Substitutions in a minibinder against a bacterial Ig-like domain

The target is a bacterial Ig-like domain-containing protein from an unclassified Pseudomonas.

Target sequence: MSTPIVDKPEIILPTEGAEESLRPTFIGTAIIGGKVTVALHDGTVLGSVDVMSSGQWQVPSLSSWEKGKYKVKARQNVGGVDSEWTELRTFTVVG

Starting binder sequence: QELRISASEIVFFLLQHKFFRRFMSPRARRLYRKVKKAYPELAALVDALGPDGSDNPADLKLFKQNKEQNAYLLEKFEKALQ

A model of the two together, with the target as the first chain:
């Protein structure tokens, strides 16, 4: 019996330790045909998006965030199979 | 006063307009050029992330979902790059 394995997506922006404006946008790469979910470290979902035909994905913020330090992670679903979560990406909303 | 612009906002704006370039208004095209000149390292990153243009209907749906964010950034960048 085999366990399906789906590679993790890649978070490109924000970069580790970046300072972001009040509306951070999450940008990265993943498997075409997949759906990427971005969440805070505690599992609170920030958004889910289909991967573009270029292999890129983008999760914009629709409202302003409170200033502070945040940690996010991402995973993708391909054909009904979830990948593992990425390592945490740290950034700070500064205004 | 001074508007803060982050790298993720710049890259998002550049990717949206590069990938959907045939839907760029003359206003958006002028701003796109200004942003690329102002942030050449981020423009290079955008060039590395994917090809120009898309005819895929599923990608056009994603472009439409970003309509409000694209309008917000267009106005924000116009004010910041005056």
């Amino acid at each position: 019996m085999s366990t399906p394995i789906v590679d993790k997506p890649e978070i490109i922006l924000p970069t580790e330790g970046a300072e972001e404006s009040l509306r951070p946008t999450f940008i990265g790469t993943a498997i075409i045909g997949g759906k990427v979910t971005v969440a805070l470290h505690d599992g609170t979902v920030l958004g889910s998006v289909d991967v573009m035909s270029s292999g890129q994905w983008q999760v914009p913020s629709l409202s302003s965030w409170e200033k502070g330090k945040y940690k996010v992670k991402a995973r993708q679903n391909v054909g009904g199979v979830d990948s593992e979560w990425t390592e945490l990406r740290t950034f700070t909303v500064v205004g | 006063q001074e508007l803060r612009i982050s790298a993720s906002e710049i890259v998002f704006f550049l990717l949206q307009h590069k990938f959907f370039r045939r839907f760029m208004s003359p206003r958006a095209r002028r701003l796109y050029r200004k942003v690329k000149k102002a942030y050449p390292e981020l423009a290079a990153l955008v060039d590395a992330l994917g090809p120009d243009g898309s005819d895929n209907p599923a990608d056009l749906k994603l472009f439409k979902q970003n309509k409000e964010q694209n309008a917000y950034l267009l106005e924000k960048f116009e004010k910041a790059l005056q």

All structures and outcomes described here come from a structural model and, however plausible, remain untested predictions.

The first trial makes the substitution L15M in the starting design, which serves as the baseline until a variant improves on it. L15 lies in the binder's first helix and packs against target strand residues Q56 and Q58. The substitution is predicted to diminish binding, and leucine is retained. Methionine keeps both contacts and also reaches target I27, so the contacts do not explain the loss, although its more flexible chain may cost more to hold in place.

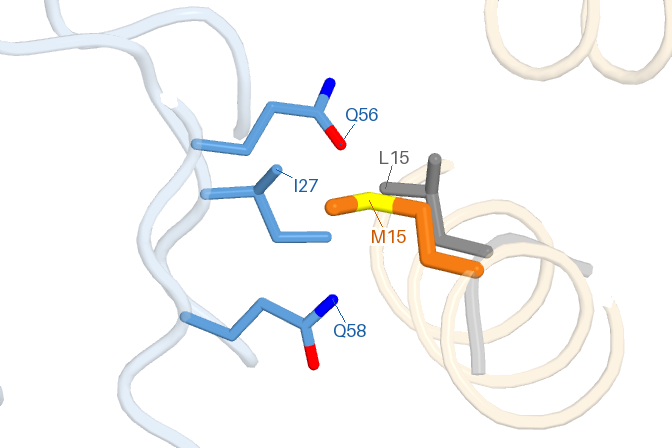
L15M beside target I27, Q56 and Q58, with the old side chain gray, the new one orange and target residues blue. The close-ups each come from a single predicted structure, whose polar contacts are dashed; a bond that most other predictions lack is treated as absent in the text.

The second trial, Y72Q, replaces a tyrosine in the binder's fourth helix that rests against target loop residue R23. A large destabilization of the complex is predicted, so the baseline stands. The model can no longer place the binder reliably. An aromatic ring offers arginine a broad face and possibly a cation–π interaction, which glutamine cannot supply.

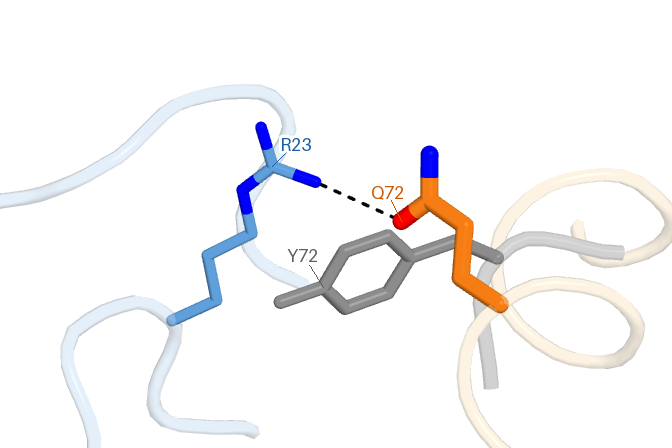
Y72Q with target R23.

The third trial, E9D/L15Y, alters two residues of the first helix: E9, which hydrogen-bonds to target S21, and L15, which lies against target Q56 and Q58. The pair is predicted to diminish binding and is discarded. The binder's placement becomes uncertain. Aspartate may be too short for the hydrogen bond, or tyrosine too bulky for the leucine site, but their effects cannot be separated.

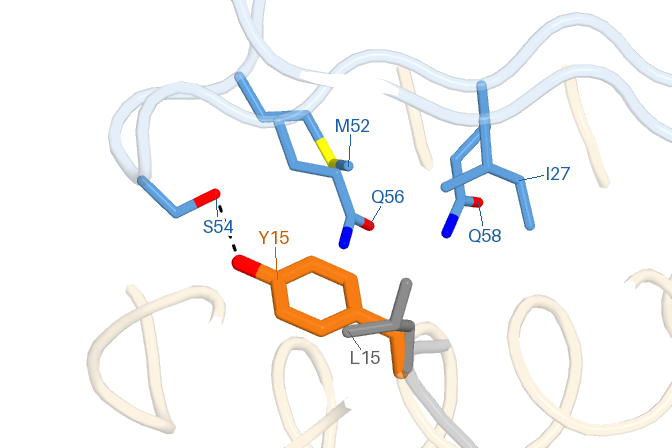
L15Y with target I27, M52, S54, Q56 and Q58.

In the fourth trial, F12L/N66L, the first-helix phenylalanine being replaced spans target T25, Q58 and P60, while N66 in the fourth helix only grazes the last two. The model predicts a severely destabilized complex, and neither substitution is kept. No dependable binding arrangement emerges. Losing a ring that covers two strands is a plausible cause, though the polar-to-hydrophobic change at position 66 may contribute.

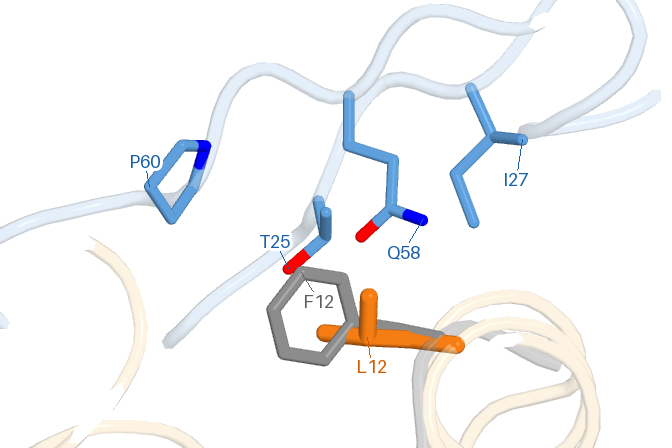
F12L with target T25, I27, Q58 and P60.

The fifth trial introduces Q69Y in the fourth helix, where glutamine packs against target P60. This is predicted to stabilize the complex, and the variant becomes the baseline. Tyrosine retains P60, adds packing against target R23, and hydrogen-bonds to both the R23 backbone and target T25. The gain probably comes from combining a broad ring with a hydroxyl that can reach polar partners.

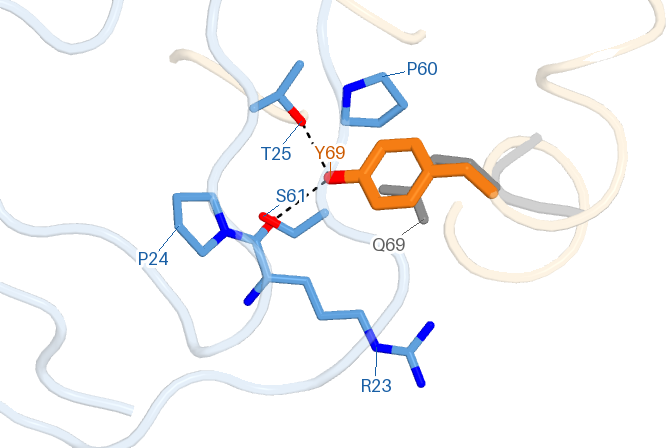
Q69Y with target R23, P24, T25, P60 and S61.

The sixth trial applies E9Q to the first-helix glutamate that hydrogen-bonds to target S21. Binding is predicted to get a boost, and Q9 joins Y69 in the baseline. Glutamine keeps the S21 bond and adds one to the backbone of target R23. Elsewhere, binder E68 forms a salt bridge with R23, and Y69 exchanges its hydrogen bond to T25 for packing. The amide likely helps because it can donate hydrogen bonds, and removing a negative charge near target E19 and E20 may also ease repulsion.

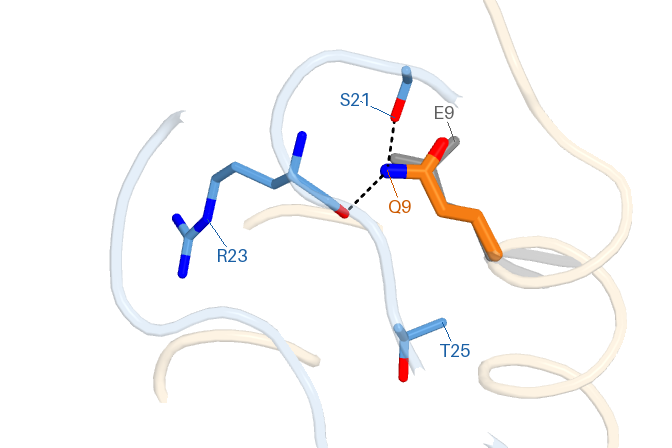
E9Q with target S21, R23 and T25.

The seventh trial, L62G, removes a fourth-helix side chain that packs against target D50 and M52. It is predicted to diminish binding sharply, and leucine stays. Glycine makes no lasting target contact and binder N66 loses touch with target P60, although binder F19 and L49 gain packing on target Q56. The lost nonpolar surface probably matters, as may glycine's tendency to loosen a helix.

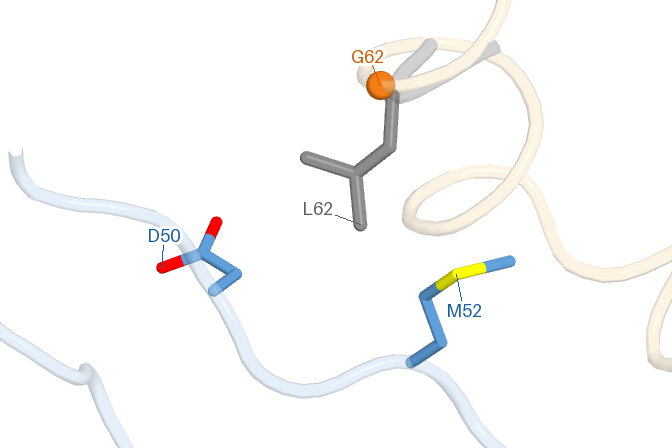
L62G with target D50 and M52.

The eighth trial tests V11W in the first helix, where valine sits against the hydrophobic target residues L13 and I27. The complex is predicted to be destabilized, leaving the baseline unchanged. Tryptophan keeps both partners and adds packing and a hydrogen bond with target Q56, which binder L49 now also touches. These additions do not account for the result; the large ring may strain a fit that suits compact valine.

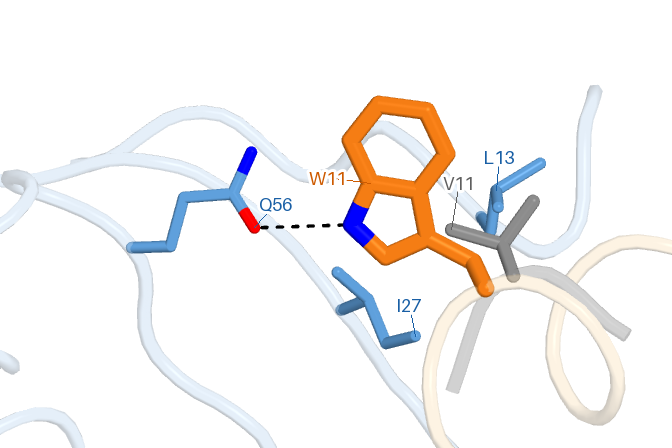
V11W with target L13, I27 and Q56.

The ninth trial makes S54T in a binder loop, at a serine that only brushes target S53. Predicted binding is essentially unchanged, and the substitution is not adopted. Threonine is equally peripheral. Binder S8 gains a hydrogen bond to the target T25 backbone and F19 gains packing on target Q56, while binder L15 and L62 lose target Q56 and D50, respectively. These shifts may roughly cancel.

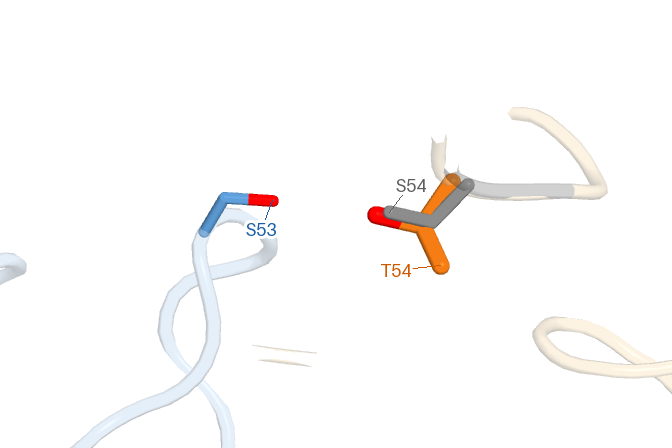
Binder S54T with target S53.

The tenth trial, R4T/S6N, alters the binder's N-terminal loop. R4 packs against target V94 and G95 and hydrogen-bonds to the G95 backbone, while S6 packs against and hydrogen-bonds to target E20. The pair is predicted to diminish binding and is dropped. T4 and N6 merely skim target E19 and S21, respectively. Binder S8 and Y69 gain hydrogen bonds to target T25, but the E68 salt bridge and some fourth-helix packing disappear. The loop appears to lose its anchorage, though neither substitution can be blamed individually.

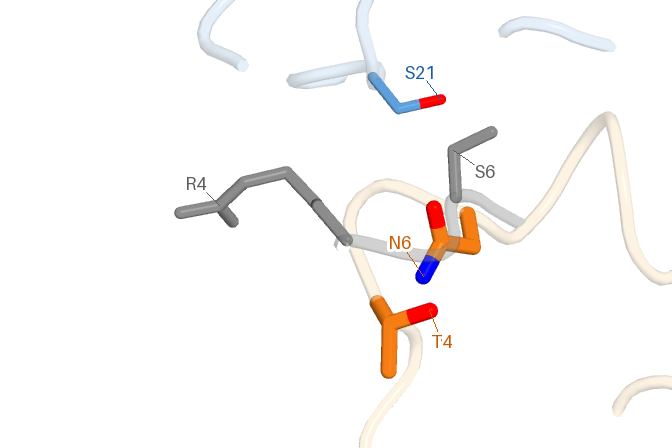
R4T/S6N with target S21, the old binder superimposed on the new pose.

The eleventh trial, Y69A, truncates the fourth-helix tyrosine that lies against target R23, T25 and P60 and hydrogen-bonds to the R23 backbone. The prediction is a destabilized complex, so tyrosine remains. Alanine touches only P60. Binder E68 loses its salt bridge and packs against target L62, while S8 gains a hydrogen bond to the target T25 backbone. Like the earlier glutamine, alanine lacks the R23 contacts, which suggests that these underlie tyrosine's advantage.

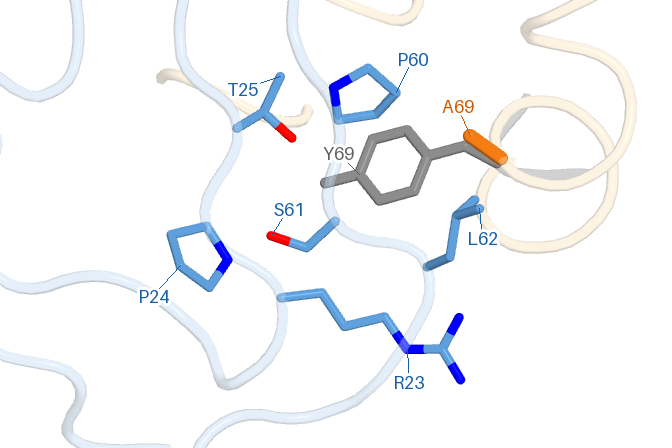
Y69A with target R23, P24, T25, P60, S61 and L62.

The twelfth trial combines A7E/L45R. A7 in the first helix has only marginal contact with target L13, and L45 in the third helix has no consistent target partner. Together the substitutions are predicted to boost binding, and both enter the baseline. E7 packs against L13, presumably through the nonpolar part of its side chain, while R45 makes no persistent target contact. Binder D59 loses its packing on target S53. The longer reach at position 7 may help, but an effect of R45 on the binder itself cannot be excluded.

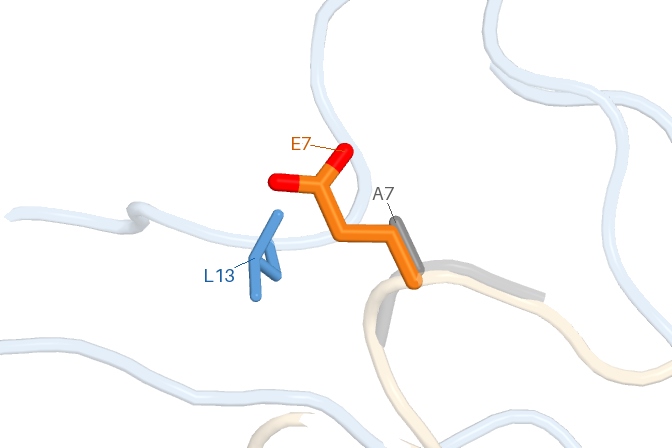
A7E with target L13.

The thirteenth trial applies S54T to this baseline, in which the loop serine still just grazes target S53. Here it is predicted to destabilize the complex and is set aside. Threonine's contact is as faint as serine's, offering no explanation. Given the earlier neutral outcome, the effect may depend on the surrounding sequence or reflect variability in the prediction.

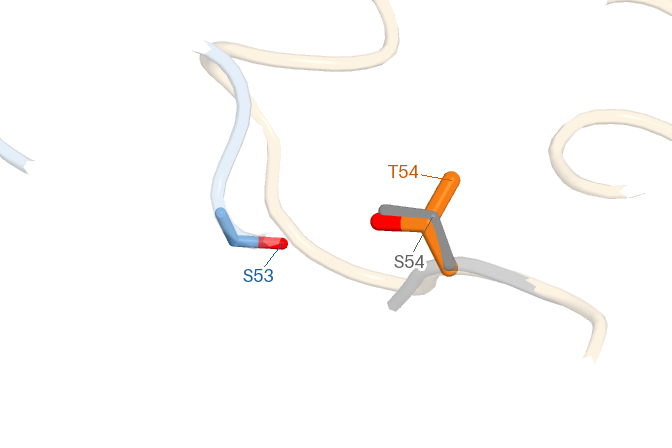
Binder S54T with target S53.

The fourteenth trial makes L42A in the third helix, at a residue with no regular contact with the target. Diminished binding is predicted, and L42 is preserved. Alanine likewise lacks a target partner, although binder R45 now packs against target L13. The interface does not explain the loss; leucine may support the packing of the binder's own helices.

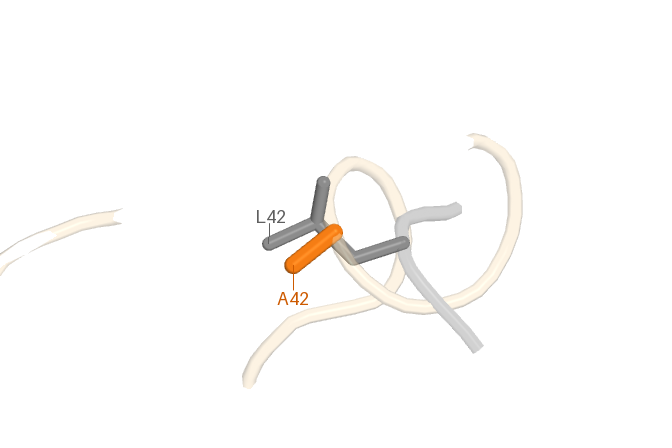
L42A, with no target residue near enough to be drawn.

The fifteenth trial, E2D, shortens a residue in the N-terminal loop. E2 packs against target S21, L22 and G95 and hydrogen-bonds to S21 and the L22 backbone. The predicted stability of the complex stays about the same, and the baseline keeps glutamate. Aspartate retains only the packing on L22. The other contacts therefore seem to contribute little, perhaps because the chain end is mobile and exposed to water.

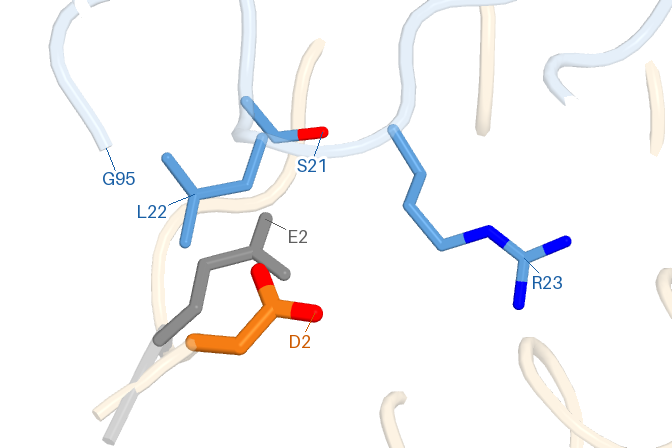
E2D with target S21, L22, R23 and G95.

The sixteenth trial, K18R/A71D, changes residues in the first and fourth helices, neither of which holds a steady contact with the target. The pair is predicted to destabilize the complex greatly and is not carried forward. The new residues also lack target partners, and binder D59 regains packing on target S53, so the contacts leave the result unexplained. Aspartate favors helices much less than alanine and could disturb the segment bearing Y69 and Y72, but R18 may share responsibility.

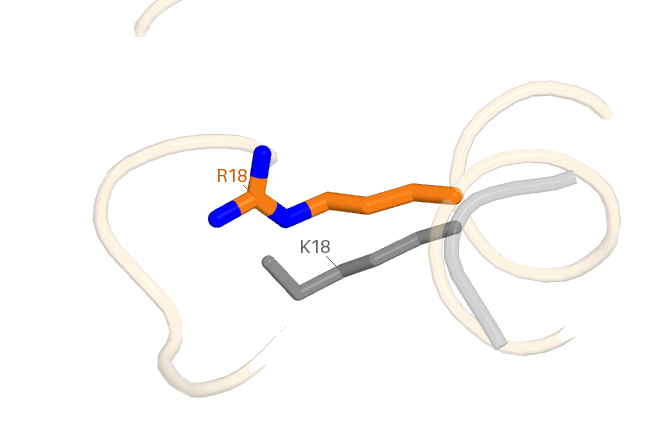
K18R, with no target residue near enough to be drawn.

The best design overall is A7E/E9Q/L45R/Q69Y. Its interface is modelled with confidence, and it is predicted to bind far better than the starting design.

Final binder sequence: QELRISESQIVFFLLQHKFFRRFMSPRARRLYRKVKKAYPELAARVDALGPDGSDNPADLKLFKQNKEYNAYLLEKFEKALQ

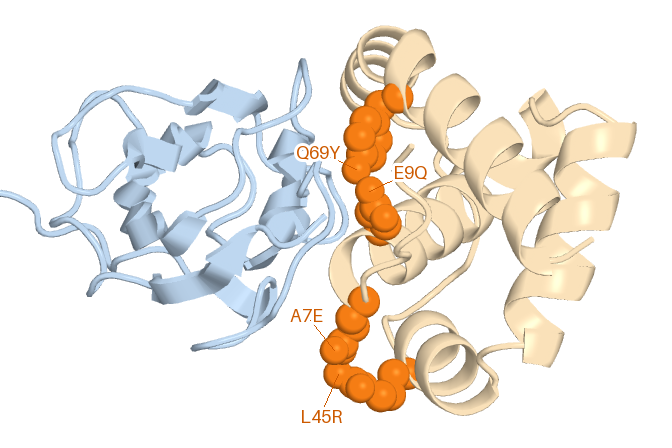
The final complex, with the target pale blue, the binder pale orange and the side chains that differ from the start as orange spheres.

Against this target, the predictions favor aromatic residues around target R23 and P60. Binder Y69 outperforms glutamine and alanine, and Y72 is much preferred to glutamine. Near target S21 and the R23 backbone, they favor a neutral amide at binder position 9 over glutamate. Across the target's strands, the preferred side chains are nonpolar and moderate in size: V11 against target L13 and I27, L15 against I27 and Q58, and L62 against D50. Binder F12 over target T25, Q58 and P60, and R4 and S6 at the target's C-terminus and acidic E19–E20 loop, also appear worth keeping, while E7 with R45 is favored. The evidence for these comes only from paired substitutions. Binder Q16, F19, F20, N56 and D59 supply further modelled contacts at target Q58 and M52–S54, but their importance is untested.

The predictions argue against removing the aromatic rings, stripping position 62 to glycine, or introducing longer or bulkier residues at positions 11 and 15 simply to add contacts. Shortening E2 is tolerated, whereas L42A and K18R/A71D are disfavored despite making no steady target contact, which suggests that the residues supporting the binder's fold need as much care as those at the interface.